# Mutating a nanobody against a Tropicimonas GDSL-like lipase/acylhydrolase family protein

Target sequence: MKVLILGDSHTRRLSAGLRSLQDEWAVDDGLHIKVQGLGTGRLLATRFFRPMDGYAEVVEPEFREYMERIPPETGVYDAIGLSMLFHPSRIMRSILRGGYCVGDFIPGRQAISDALFRELSRQDQTYVLQLCDLLLSAGYRVFVISAPGTFADNPLVSELGAAQAMRIERLHRSEVLDQLDRRGIEAVDLPADCRDADGFMKQEFRAERADDAHHGNAAFGKLMMQHVLELLRSPPPGDPTRE

Starting nanobody, numbered sequentially like the target: EVQLLESGGGLVQAGDSLRLSCAASGRTSRVFIMGWFRQAPGKEREFVAAIYLYLGTTYYADSVKGRFTISRDNAKNTVYLQMNSLKPEDTAIYYCAAAVSYRGRDERSEDSYNYWGQGTQVTVSS

The structures and binding outcomes here are all predictions, with no affinity measurements behind them.

## Design 1: p.Tyr102Leu and p.Arg105Asn

These CDR3 mutations, which remove an aromatic ring and a positive charge, are predicted to be damaging relative to the starting nanobody. Neither molecule has a reliable placement on the target, so contacts cannot explain the difference.

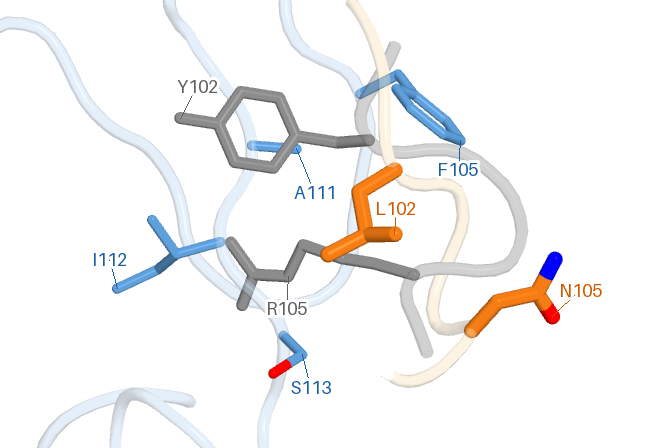
p.Tyr102Leu and p.Arg105Asn near target Phe105, Ala111 and Ile112, with the old binder overlaid on the new pose (old side chains gray, new orange, target blue). Throughout, dashed lines are the polar contacts of just the one model drawn; only those that persist from model to model count as bonds in the text.

## Design 2: p.Arg27Gln, p.Ser29Phe and p.Tyr54Val

This combination comes out behind the start in the prediction. CDR1 loses a charge and gains a ring, while CDR2 swaps tyrosine for a small branched residue. The binding mode stays uncertain.

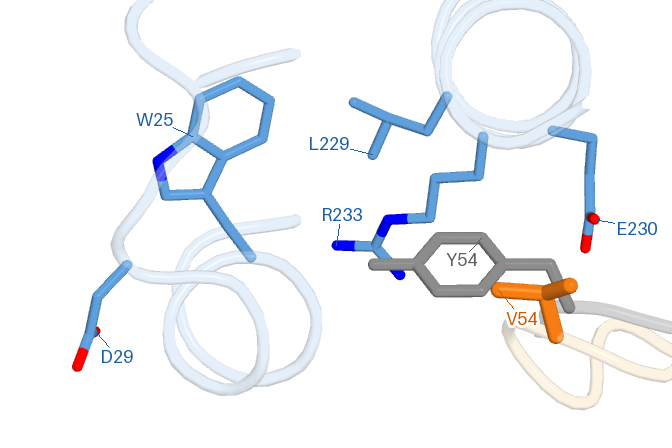
p.Tyr54Val with target Trp25, Leu229, Glu230 and Arg233.

## Design 3: p.Ser29Phe and p.Arg105Asn

Pairing the CDR1 phenylalanine with the CDR3 asparagine also underperforms in silico. With no dependable pose, there is no structural reason to blame one over the other.

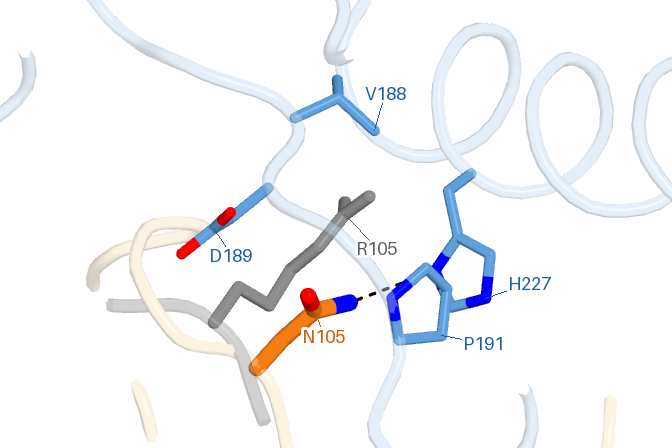
p.Arg105Asn with target Asp189, Pro191 and His227.

## Design 4: p.Tyr54Leu and p.Gly104Phe

Leucine in CDR2 plus phenylalanine in CDR3 is expected to hurt. Replacing glycine adds bulk and generally restricts a loop, but the model is too uncertain to show whether that matters.

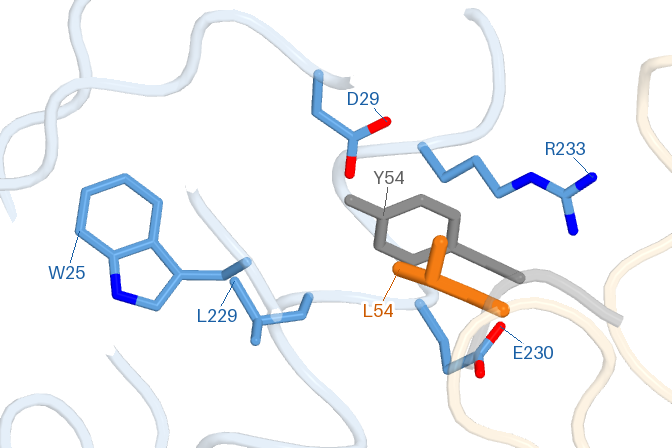
p.Tyr54Leu with target Trp25, Leu229, Glu230 and Arg233.

## Design 5: p.Arg30Gly and p.Tyr54Arg

The prediction puts this pair behind the start. In effect it moves a positive charge from CDR1 to CDR2, and no credible interface emerges.

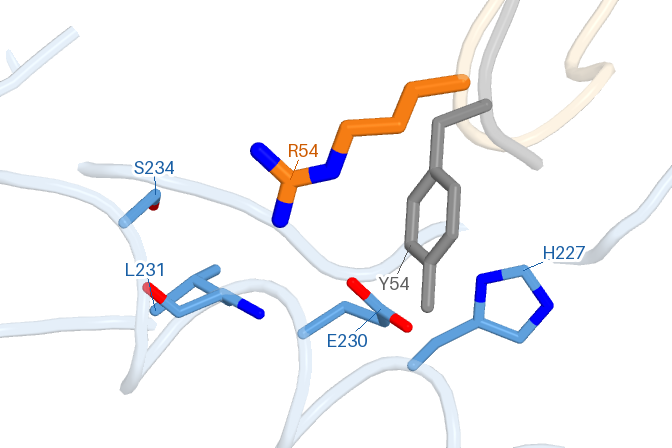
p.Tyr54Arg near target His227, Glu230 and Leu231, with the old binder overlaid on the new pose.

## Design 6: p.Arg27Lys, p.Leu53Pro and p.Glu107Thr

One mutation in each CDR gives a design that underperforms in silico. Lysine keeps the CDR1 charge, proline constrains the CDR2 backbone and threonine removes a CDR3 acid. Their effects cannot be separated, and the docking remains unresolved.

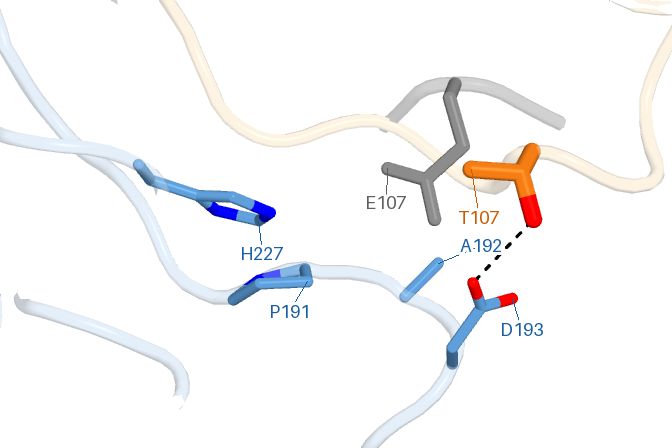
p.Glu107Thr with target Pro191, Ala192 and Asp193.

## Design 7: p.Leu53Val, p.Tyr102Phe and p.Arg103Ile

This set is predicted to be tolerated, about level with the start. It shortens a CDR2 side chain and makes CDR3 more hydrophobic. Since neither design docks convincingly, the tie says little about these positions.

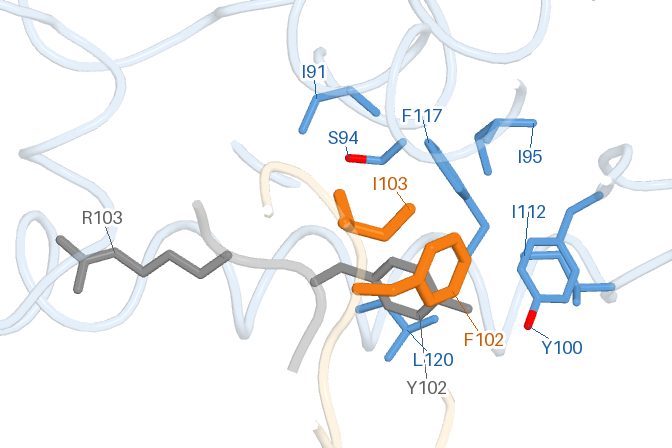
p.Tyr102Phe and p.Arg103Ile near target Ile95, Tyr100 and Phe117, with the old binder overlaid on the new pose.

## Design 8: p.Tyr54Asp and p.Arg105Phe

An acid in CDR2 with an aromatic in CDR3 is predicted to be damaging. Net charge falls, but there are no trustworthy contacts to link that to the result. The start remains the best design so far.

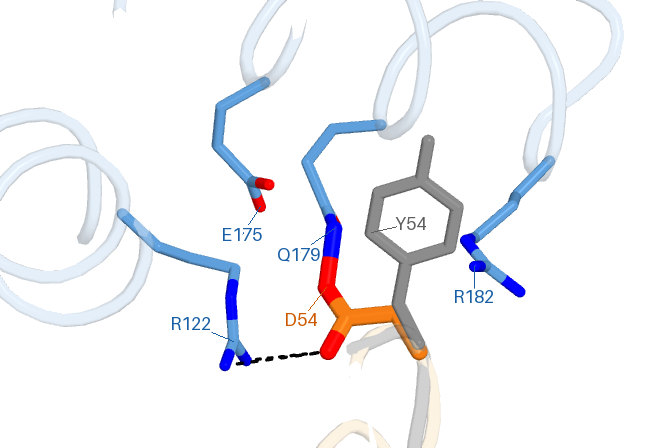
p.Tyr54Asp near target Arg122, Glu175 and Arg182, with the old binder overlaid on the new pose.

## Design 9: p.Ser29Phe and p.Tyr52Arg

These mutations are predicted to be advantageous, and both carry forward into the new best design so far. The nanobody now has a defined pose. Its Arg52, in CDR2, lies against target His227 and Glu230, both helical, and forms a salt bridge with Glu230. Its Phe29, in CDR1, only grazes target Pro235.

Arginine offers a long, positively charged reach toward glutamate that tyrosine cannot. Phe29 also appeared in designs 2 and 3 without settling the pose, so Arg52 is the likelier contributor, although it is never introduced alone.

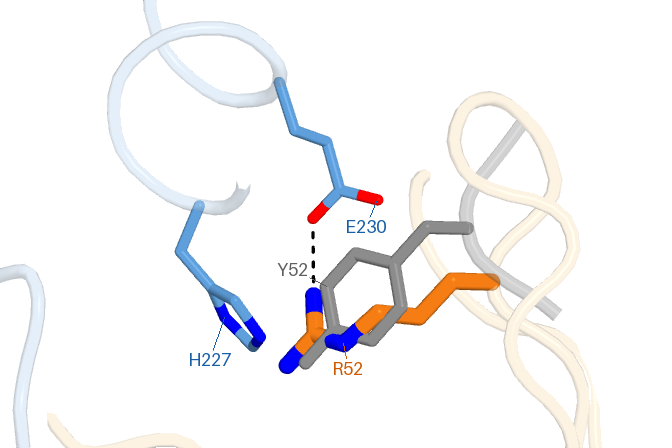
p.Tyr52Arg with target His227 and Glu230.

## Design 10: p.Arg27Lys and p.Phe32Tyr

These conservative CDR1 mutations are predicted to be tolerated, roughly matching design 9, which stays the best design so far. Binder Arg27 touched target Glu243 and hydrogen-bonded to its backbone, whereas Lys27 holds no lasting contact.

Binder Tyr32 keeps phenylalanine's packing against target Ser234 and adds a hydrogen bond to it. Binder Arg30 also gains packing on Ser234 and a bond to the target Arg233 backbone. The gains and losses may simply cancel.

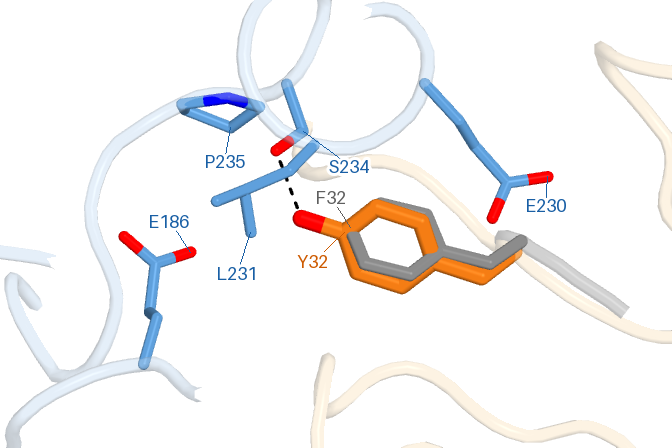
p.Phe32Tyr with target Glu230, Leu231, Ser234 and Pro235.

## Design 11: p.Arg30Phe, p.Phe32Met and p.Tyr54Phe

This trio falls far behind design 9 in the prediction, and the pose is no longer reliable. Beforehand, binder Arg30 brushed target Arg242, Phe32 rested on target Ser234, and Tyr54 lay against target Glu230 and Arg233.

CDR1 loses a charge and the ring at position 32, while CDR2 loses a hydroxyl. A more hydrophobic face may suit these polar partners poorly, but no single mutation can be blamed.

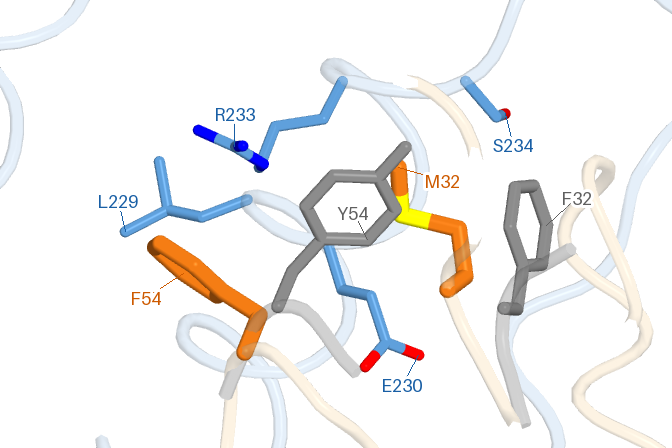
p.Tyr54Phe and p.Phe32Met with target Glu230, Arg233 and Ser234.

## Design 12: p.Tyr54Val, p.Gly104Phe and p.Arg105Asn

Together these outperform design 9 in silico, and all are kept in the new best design so far. The pose shifts, with notable changes in CDR3. Binder Arg105 had no persistent partner, but Asn105 packs against target Asp189 and Pro191 and hydrogen-bonds to His227 and the Asp189 backbone. Its own backbone pairs with that of target Ala192. A short amide plausibly suits the closely spaced polar groups here.

Binder Gly104 only skimmed target Ala187 and Asp189, while Phe104 bonds to Asp189 through its backbone. In CDR2, Val54 retains tyrosine's contact with target Glu230 but not with Arg233.

Elsewhere, binder Arg30 gains a salt bridge to target Glu186 and packing on Ser234, though it nears the like-charged Arg141. Binder Arg52 stops packing on Glu230 but keeps its salt bridge, and binder Leu55 and Tyr102 lose contacts with target His227.

Each of these mutations appeared earlier in a design predicted to hurt. They may need one another, or the anchoring that arrives with design 9.

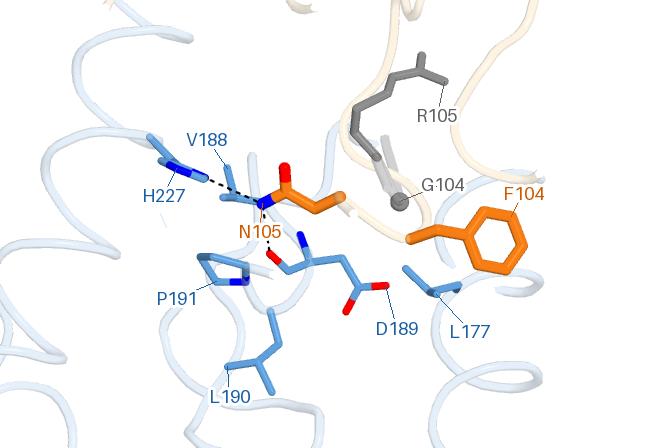
p.Arg105Asn and p.Gly104Phe with target Leu177, Asp189, Pro191 and His227.

## Design 13: p.Arg52Ser and p.Asn105Phe

Relative to design 12, this pair is predicted to be severely damaging. Serine is uncharged and too short to reproduce binder Arg52's salt bridge to target Glu230, and probably its hydrogen bond to His227. Phenylalanine lacks the hydrogen-bonding amide of binder Asn105. The model loses its defined pose, though either mutation could be responsible.

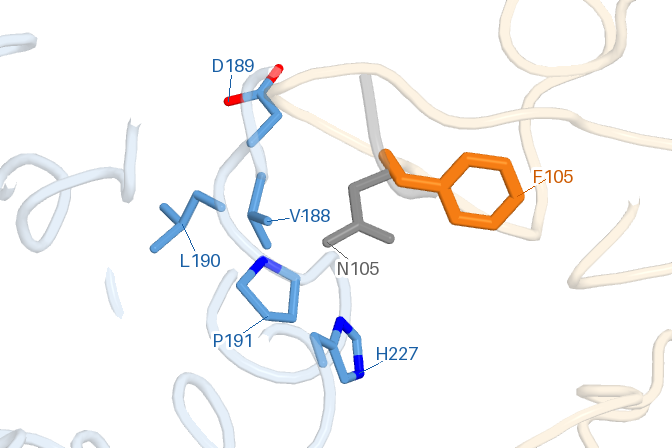
p.Asn105Phe near target Asp189, Pro191 and His227, with the variant overlaid on the earlier design's pose.

## Design 14: p.Val54Pro and p.Asn105Phe

This pair is expected to hurt badly compared with design 12, and again no convincing pose survives. Proline replaces the valine that touched target Glu230 and could distort CDR2.

Phe105 is common to this design and the previous one, which suggests that a bulky ring fits poorly where asparagine bonded to target Asp189 and His227. That remains an inference, because each design carries another potentially disruptive mutation.

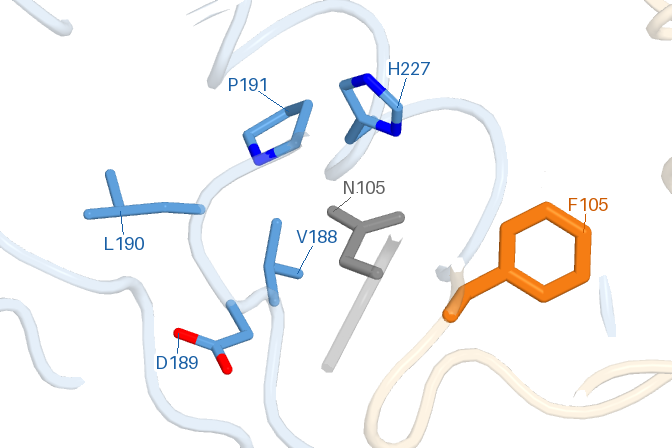
p.Asn105Phe with target Asp189, Pro191 and His227.

## Design 15: p.Ala99Met and p.Tyr102Leu

These CDR3 mutations come out ahead of design 12 in the prediction, and both are retained. Binder Leu102 preserves tyrosine's packing on target Val188, Glu230 and Leu231, along with the backbone pairing to Asp189. It gives up hydrogen bonds to Glu230 and the Leu231 backbone, so hydrophobic packing seems sufficient here. Neither alanine nor methionine at binder position 99 contacts the target steadily, leaving any role for Met99 unexplained.

The pose shifts again. Binder Arg52 regains its packing on target Glu230. Binder Arg30 trades its contacts with target Glu186, Ser234 and Pro237 for hydrogen bonds to the Leu231 and Arg233 backbones. This rearrangement might underlie the gain, but neither mutation can take sole credit.

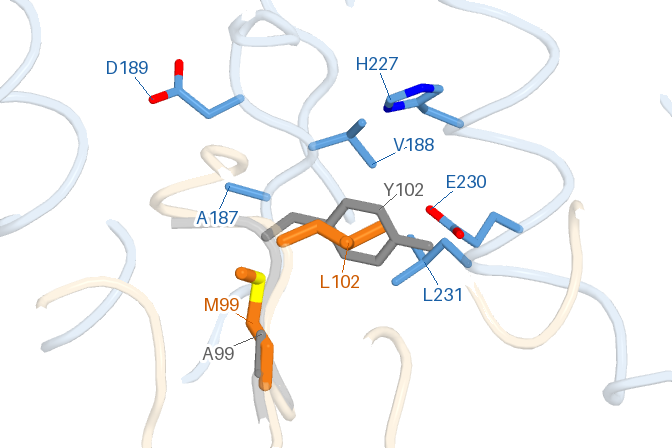
p.Tyr102Leu and p.Ala99Met with target Val188, Asp189, Glu230 and Leu231.

## The resulting nanobody

Design 15 is the best overall and far outperforms the start in silico, with moderate confidence in its modelled interface. It carries p.Ser29Phe, p.Tyr52Arg, p.Tyr54Val, p.Ala99Met, p.Tyr102Leu, p.Gly104Phe and p.Arg105Asn.

Final sequence: EVQLLESGGGLVQAGDSLRLSCAASGRTFRVFIMGWFRQAPGKEREFVAAIRLVLGTTYYADSVKGRFTISRDNAKNTVYLQMNSLKPEDTAIYYCAAMVSLRFNDERSEDSYNYWGQGTQVTVSS

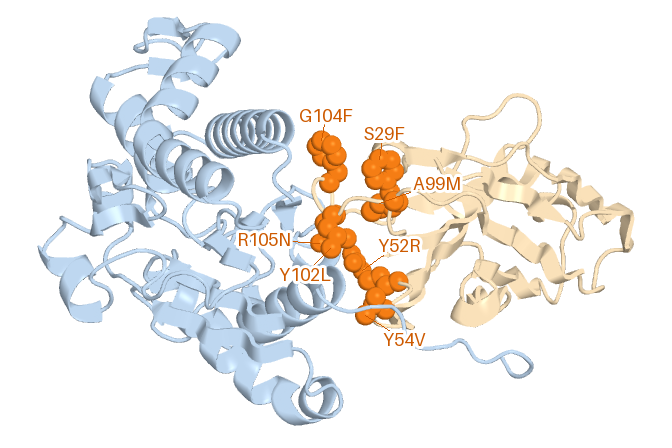
The whole final complex, with the target pale blue, the binder pale orange and side chains that differ from the start as orange spheres.

## What this target wants from a binder

Around the target helix bearing Glu230, the predictions favor a long positive side chain at binder position 52 for the salt bridge. Binder Phe32, Leu53, Val54 and Leu55 supply hydrophobic packing across target Gln226, Glu230, Leu231 and Pro235. Binder Arg30 bonds to the backbone at the helix end, and framework Asn74 to that of target Pro236.

Along target Ala187 to Ala192, the models favor backbone pairing with binder positions 102, 103 and 105. Leucine suits position 102 beside target Val188 and Leu231, while binder Arg103 and Phe104 rest on target Leu177. Position 105 appears to want a small polar residue, with asparagine reaching target Asp189 and His227.

The predictions argue against phenylalanine at 105, serine at 52, proline at 54 and the combined hydrophobic swaps at 30, 32 and 54, although all were tried only alongside other mutations. Binder Glu107 also sits near the like-charged target Asp193, a possible repulsion that remains unresolved.